The target is YgiN, a quinol monooxygenase from Microbulbifer, and the sequence shown may be a single domain of it.

Target sequence: MDGYTVSVVFEANNDQVEEMEEVVKDVYLPSIRESGMREYRWYRSRQNPNTFLLFMTWDSQAAFQAHVNTPHIQKAEADFVSKGILVKPAPESYWQYIKP

The site combines a helical stretch, neighbouring strands and a loop near the end of the chain. The binder is a nanobody, numbered sequentially rather than by an antibody scheme.

Starting design: QVQLQESGGGLVQAGGSLRLSCAGSGRGFTKLVTAWFRQAPGKEREFVSSIIWDGSATVYRDSVKGRFTIARDNAANAVYLQMNSLKPEDTAVYYCAAFRVFEPQSYWGQGTQVTVSS

All structures and binding effects here are computed; none is measured in a laboratory.

## Step 1: Positions 52, 58, 101 and 103

The binder receives Ile52→Thr and Thr58→Phe in CDR2, and Val101→Ile and Glu103→Ile in CDR3. Ile52 touches the target's Ala78, Thr58 has no steady partner, Val101 meets Phe10, Glu77 and Phe80, and Glu103 lies against Phe64 and Val68. True or false: this variant binds less tightly than the start.

False; it is predicted to bind more tightly and becomes the best design so far. Thr52 adds the target's Val81, Phe58 grazes Val81 and Ser82, and both isoleucines keep their predecessors' partners. Removing a charge from a greasy patch may help at 103, but no swap is tested alone.

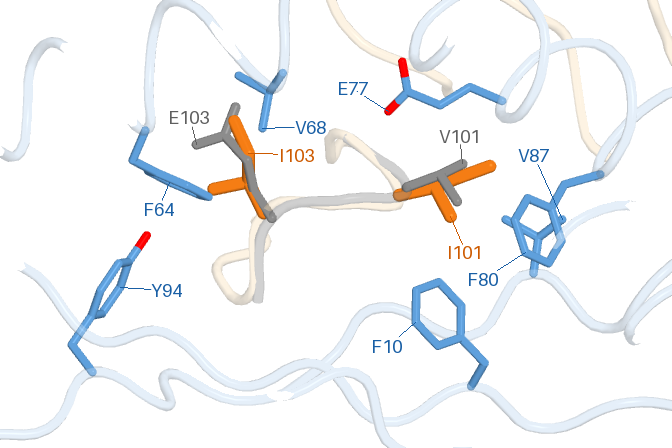
Val101→Ile and Glu103→Ile, with old side chains gray, new ones orange, and target residues including Phe10, Phe64, Val68 and Phe80 blue. The close-ups each come from a single predicted structure, whose polar contacts are dashed; the text follows the consensus of the predictions, so the two can differ.

## Step 2: Position 102

The binder's Phe102 sits among the target's Phe10, Trp42, Leu54, Ile73, Ala76, Glu77 and Phe80. Is Phe102→Met good or bad for binding?

Very bad, by prediction, so Phe102 stays. Methionine loses the target's Leu54 and Ala76. A flexible chain probably fills this largely hydrophobic pocket less well than a broad, rigid ring.

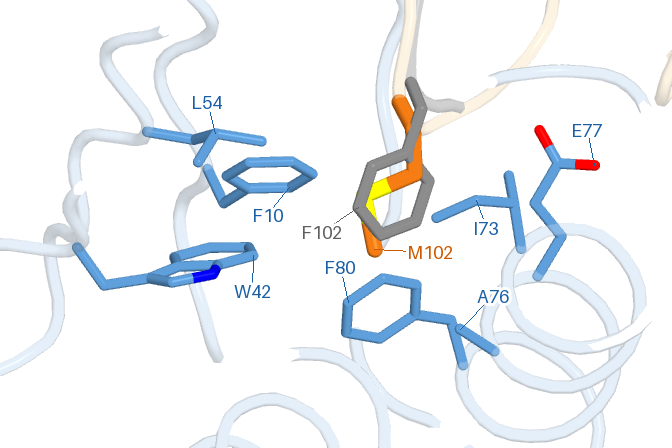
Phe102→Met among the target's Phe10, Trp42, Leu54, Ile73 and Phe80.

## Step 3: Position 33

In CDR1, the binder's Val33 rests against the target's Val81. How does Val33→Ile stack up against the best design so far?

It comes out ahead in predicted binding and is carried forward. The partner is still Val81, so the extra carbon may simply make an existing contact snugger.

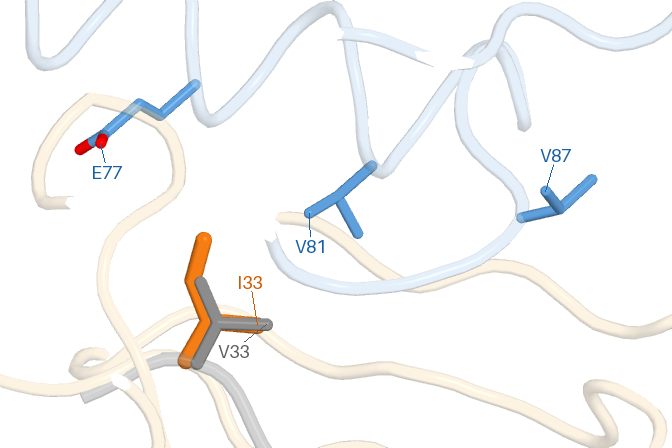
Val33→Ile beside the target's Glu77, Val81 and Val87.

## Step 4: Positions 52 and 100 to 102

The swaps are Thr52→Val, Arg100→Lys, Ile101→Leu and Phe102→Tyr. The binder's Thr52 touches the target's Ala78 and Val81. Arg100 hydrogen-bonds to Asn69 and the Val68 backbone, and forms a salt bridge with Glu77. Ile101 and Phe102 both meet Phe10, Glu77 and Phe80. What is the consequence for binding?

Predicted binding is greatly reduced, and the swaps are dropped. No reliable bound structure emerges. Lysine offers fewer hydrogen-bond donors and tyrosine brings a hydroxyl to a greasy pocket, but blame cannot be assigned.

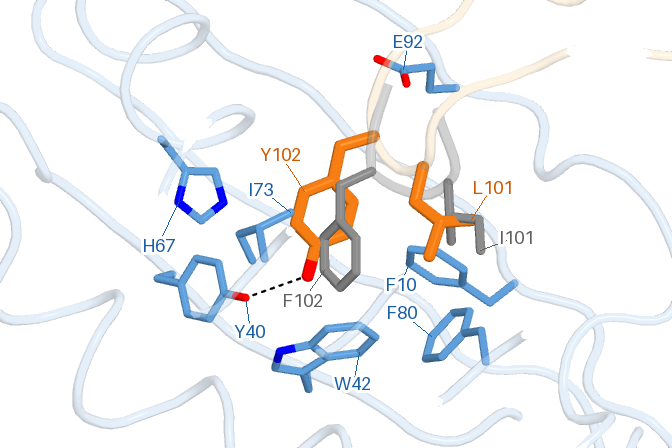
Phe102→Tyr and Ile101→Leu with the target's Phe10, Tyr40, Trp42, Ile73 and Phe80.

## Step 5: Position 99

The binder's Phe99 lies against the target's Pro89. Would Phe99→Leu bind better or worse than the best design so far?

Far worse, according to the model, so it is discarded. Leucine only brushes the target's Leu86. The binder's Phe37 also loses Lys88 and Pro89, and its Phe102 loses a backbone hydrogen bond to Glu77. Aromatic rings stack well on proline, and this one may also brace its neighbours.

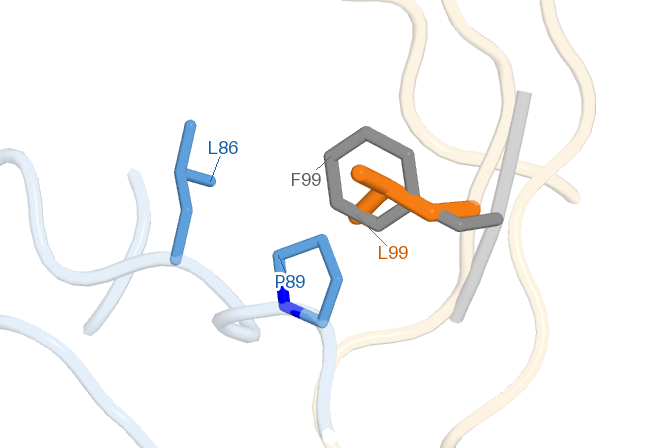
Phe99→Leu near the target's Leu86 and Pro89.

## Step 6: Positions 53, 59, 100 and 104

The binder takes Trp53→Ser, Val59→Ser, Arg100→Gln and Pro104→Tyr. Trp53 covers the target's Gln74 and Glu77, Val59 touches Val81 and Gly84, and Arg100 bonds to Val68, Asn69 and Glu77. Pro104 lies on the strands at Val6, Val8, Ser93 and Tyr94. Is affinity likely to rise or fall?

It is predicted to fall steeply, and nothing is kept. The variant cannot be placed with confidence. Lost nonpolar surface, lost charge and a less rigid loop could each contribute.

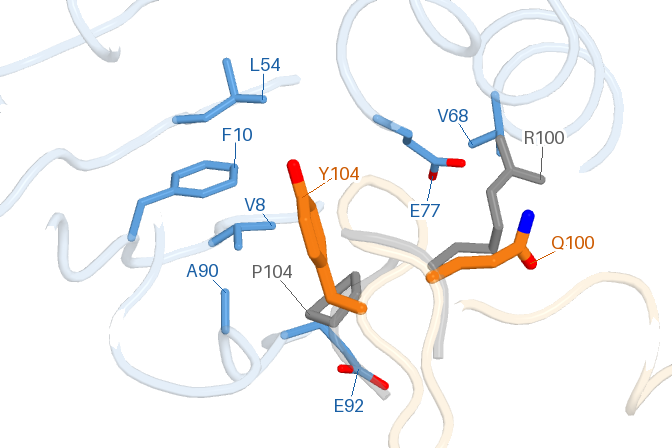
Pro104→Tyr and Arg100→Gln with the target's Val8, Val68, Glu77 and Glu92.

## Step 7: Position 103

The binder's Ile103 contacts the target's Phe64 and Val68. True or false: Ile103→Ala binds less tightly than the best design so far.

True; predicted binding is weaker, and isoleucine stays. Alanine keeps Phe64 but no longer reaches Val68, and the binder's Pro104 loses the target's Val8. The patch seems to need a larger side chain to span it.

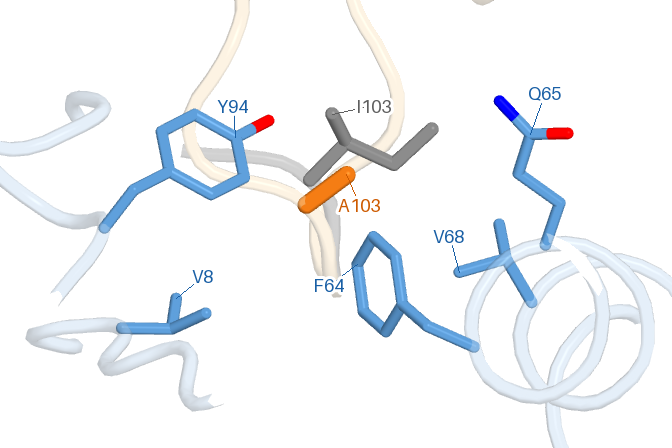
Ile103→Ala beside the target's Val8, Phe64 and Val68.

## Step 8: Positions 34, 56, 99 and 105

The swaps are Thr34→Val, Ser56→Asp, Phe99→Tyr and Gln105→Arg. The binder's Thr34 and Ser56 have no lasting target contact, Phe99 rests on the target's Pro89, and Gln105 skims Ala90 and Tyr94. Is this set good or bad for binding?

Good, by prediction, and it becomes the best design so far. Tyr99 keeps a ring on Pro89, Arg105 forms a salt bridge with Glu92 and touches Tyr94, and Val34 and Asp56 remain without partners. The binder's Pro104 loses a backbone hydrogen bond to Glu92. The contacts do not settle which swap helps.

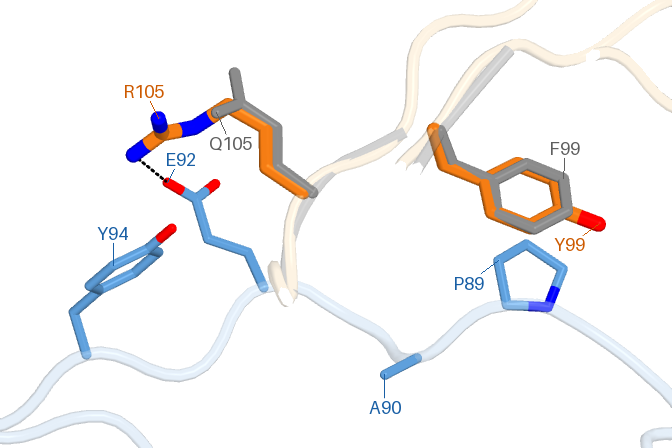
Gln105→Arg and Phe99→Tyr with the target's Pro89, Ala90, Glu92 and Tyr94.

## Step 9: Positions 51, 99, 102 and 106

The binder receives Ile51→Tyr, Tyr99→Pro, Phe102→Ile and Ser106→Ala. Ile51 grazes the target's Val81, Tyr99 and Ser106 touch Pro89, and Phe102 fills the pocket by Trp42. How does this variant compare with the best design so far?

It falls far behind in predicted binding and is set aside. Its placement is uncertain. Removing the rings at 99 and 102 is a plausible cause, given steps 2 and 5.

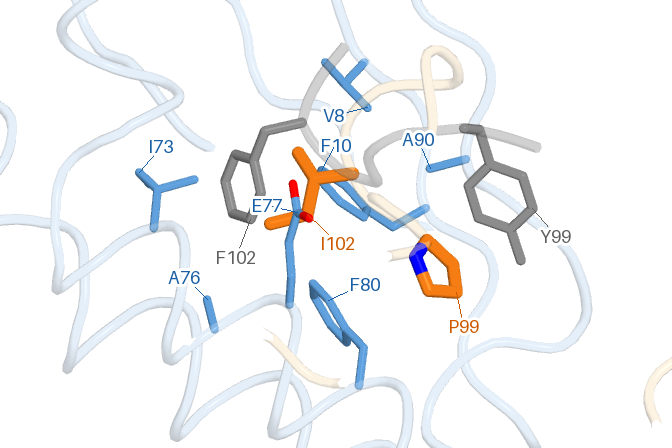
Phe102→Ile and Tyr99→Pro with the target's Phe10, Ile73, Phe80 and Ala90.

## Step 10: Position 105

The binder's Arg105 pairs with the target's Glu92 and touches Tyr94. What does Arg105→Lys do to binding?

Predicted binding is essentially unaltered, and arginine stays. Lysine keeps the salt bridge but loses Tyr94, a contact that apparently matters little.

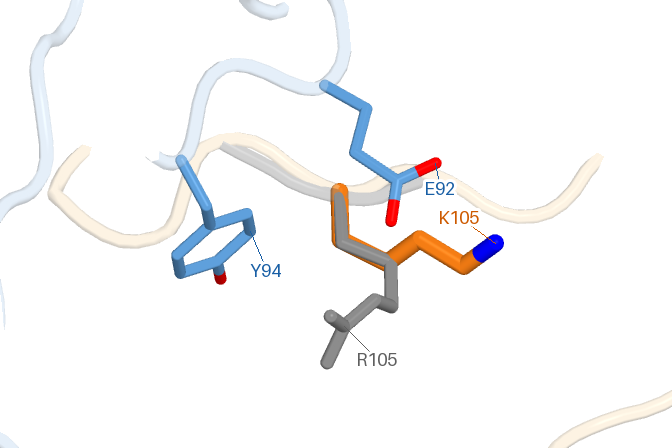
Arg105→Lys beside the target's Glu92 and Tyr94.

## Step 11: Position 105 again

Arg105→Gly removes the binder side chain that meets the target's Glu92 and Tyr94. Would it bind better or worse?

Neither; the prediction is about the same, and Arg105 is retained. Glycine makes a backbone hydrogen bond with the target's Ala90. Either this compensates or the salt bridge is worth little.

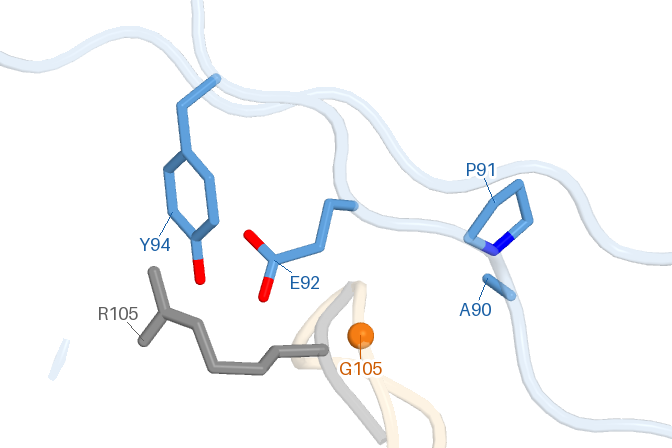
Arg105→Gly near the target's Ala90, Pro91, Glu92 and Tyr94.

## Step 12: Positions 59, 100, 102 and 104

The swaps are Val59→Tyr, Arg100→Tyr, Phe102→Val and Pro104→Tyr. The binder's Val59 touches the target's Val81 and Gly84, Arg100 bonds to Val68, Asn69 and Glu77, Phe102 occupies the pocket, and Pro104 lies on the strands. Is the variant likely to gain or lose affinity?

A large loss is predicted, so the swaps are dropped. The model finds no convincing complex. Valine is probably too small for the pocket, though any of the tyrosines could also be responsible.

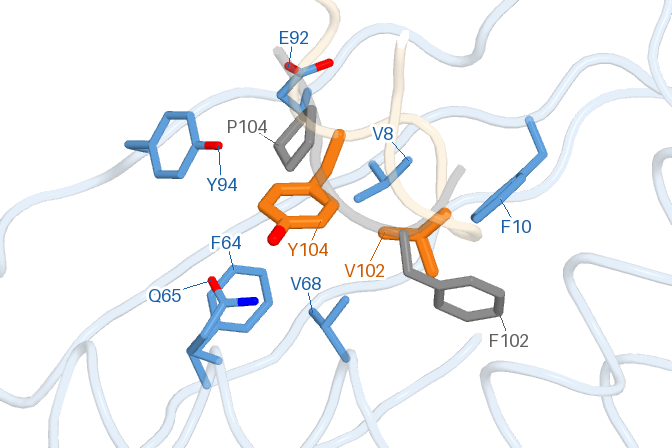
Phe102→Val and Pro104→Tyr with the target's Val8, Phe10, Phe64 and Tyr94.

## Step 13: Position 100

Arg100→Tyr now comes alone, replacing the binder residue that bonds to the target's Val68, Asn69 and Glu77. True or false: it binds less tightly than the best design so far.

True; predicted binding is far weaker, with no dependable bound arrangement, and arginine stays. Its charged, branched tip can hold several polar partners at once, which tyrosine is unlikely to reproduce.

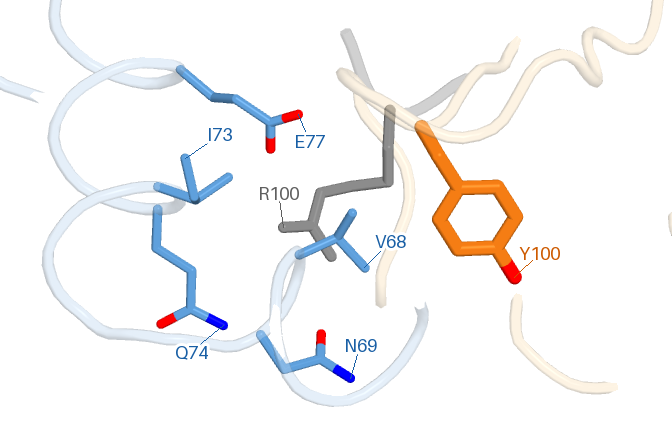
Arg100→Tyr, overlaid on the earlier design's pose, with the target's Val68, Asn69 and Glu77.

## Step 14: Charge at position 105

Arg105→Glu reverses the binder's charge next to the target's Glu92 and Tyr94. Is that good or bad for binding?

Neither, by prediction, so Arg105 stays. Glutamate hydrogen-bonds to Tyr94, and the binder's Pro104 regains its backbone bond to Glu92. With lysine, glycine and glutamate all tolerated, the salt bridge is unlikely to explain the gain in step 8.

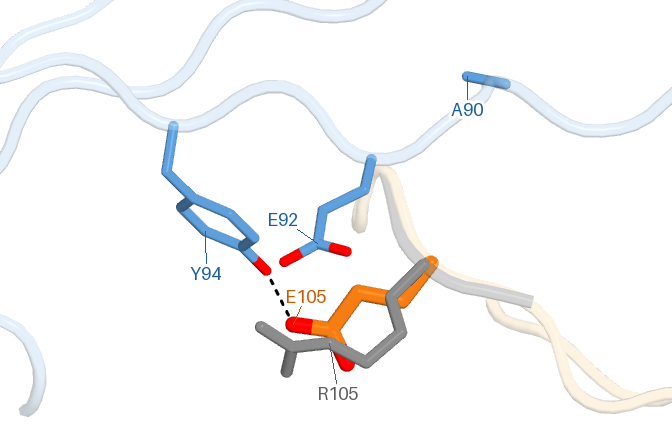
Arg105→Glu beside the target's Ala90, Glu92 and Tyr94.

## Step 15: Position 51

The binder's Ile51 makes only glancing contact with the target's Val81. How does Ile51→Leu stack up against the best design so far?

Its predicted binding is far behind, and isoleucine stays. Leucine has no steady partner, the binder's Thr52 loses the target's Ala78, and Trp53 loses Gln74 and Glu77. Ile51 probably holds CDR2 in shape so that its neighbours can reach the helix.

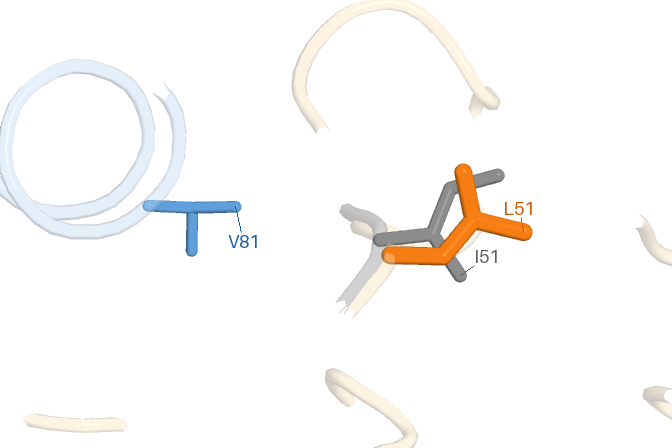
Ile51→Leu near the target's Val81.

## Step 16: Position 58

The binder's Phe58 lightly touches the target's Val81 and Ser82. What is the consequence of Phe58→Tyr?

Predicted binding hardly changes, and Phe58 stays. Tyrosine makes the same faint contacts, so its hydroxyl probably finds little to do.

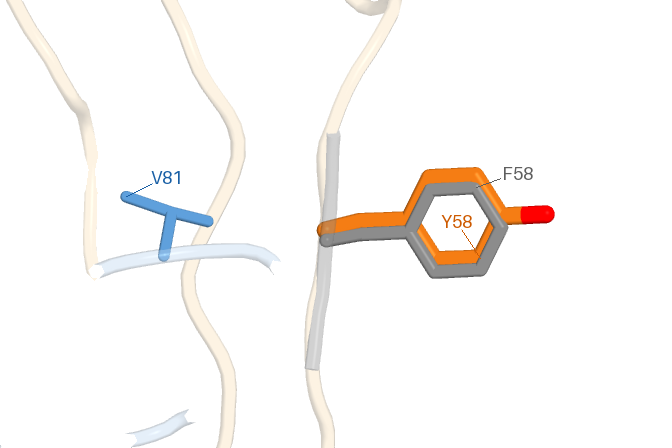
Phe58→Tyr near the target's Val81.

## What the target wants

The best design overall comes from step 8, carries the swaps from steps 1, 3 and 8, and is predicted to bind far better than the start, with a confidently modelled interface.

Final design: QVQLQESGGGLVQAGGSLRLSCAGSGRGFTKLIVAWFRQAPGKEREFVSSITWDGDAFVYRDSVKGRFTIARDNAANAVYLQMNSLKPEDTAVYYCAAYRIFIPRSYWGQGTQVTVSS

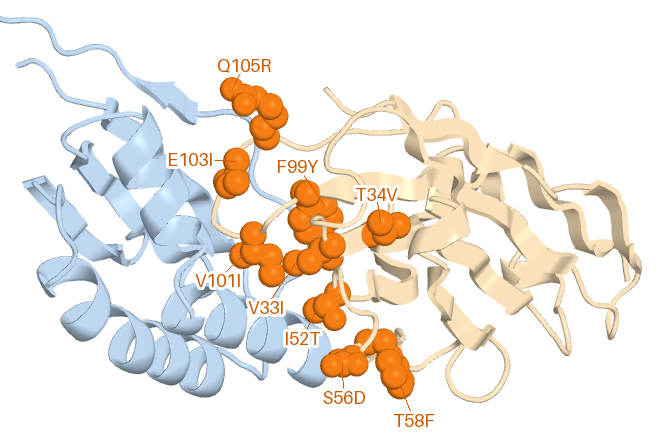
The final complex, with the target pale blue, the binder pale orange, and side chains that differ from the start as orange spheres.

The predictions favor an interface carried by the binder's CDR3. They favor an aromatic ring at 99 against the target's Pro89, arginine at 100 for Val68, Asn69 and Glu77, phenylalanine at 102 in the pocket by Trp42, and a sizeable hydrophobic residue at 103 across Phe64 and Val68. The binder's Ile101 and Pro104 also make broad contact, though neither is tested alone.

Outside CDR3, they favor isoleucine at binder position 33 against the target's Val81, and at 51, apparently to support CDR2. Position 105 tolerates either charge or no side chain, and 58 accepts phenylalanine or tyrosine. The changes to avoid are losing the ring at 99 or 102, replacing Arg100, shrinking Ile103, and treating leucine as interchangeable with Ile51.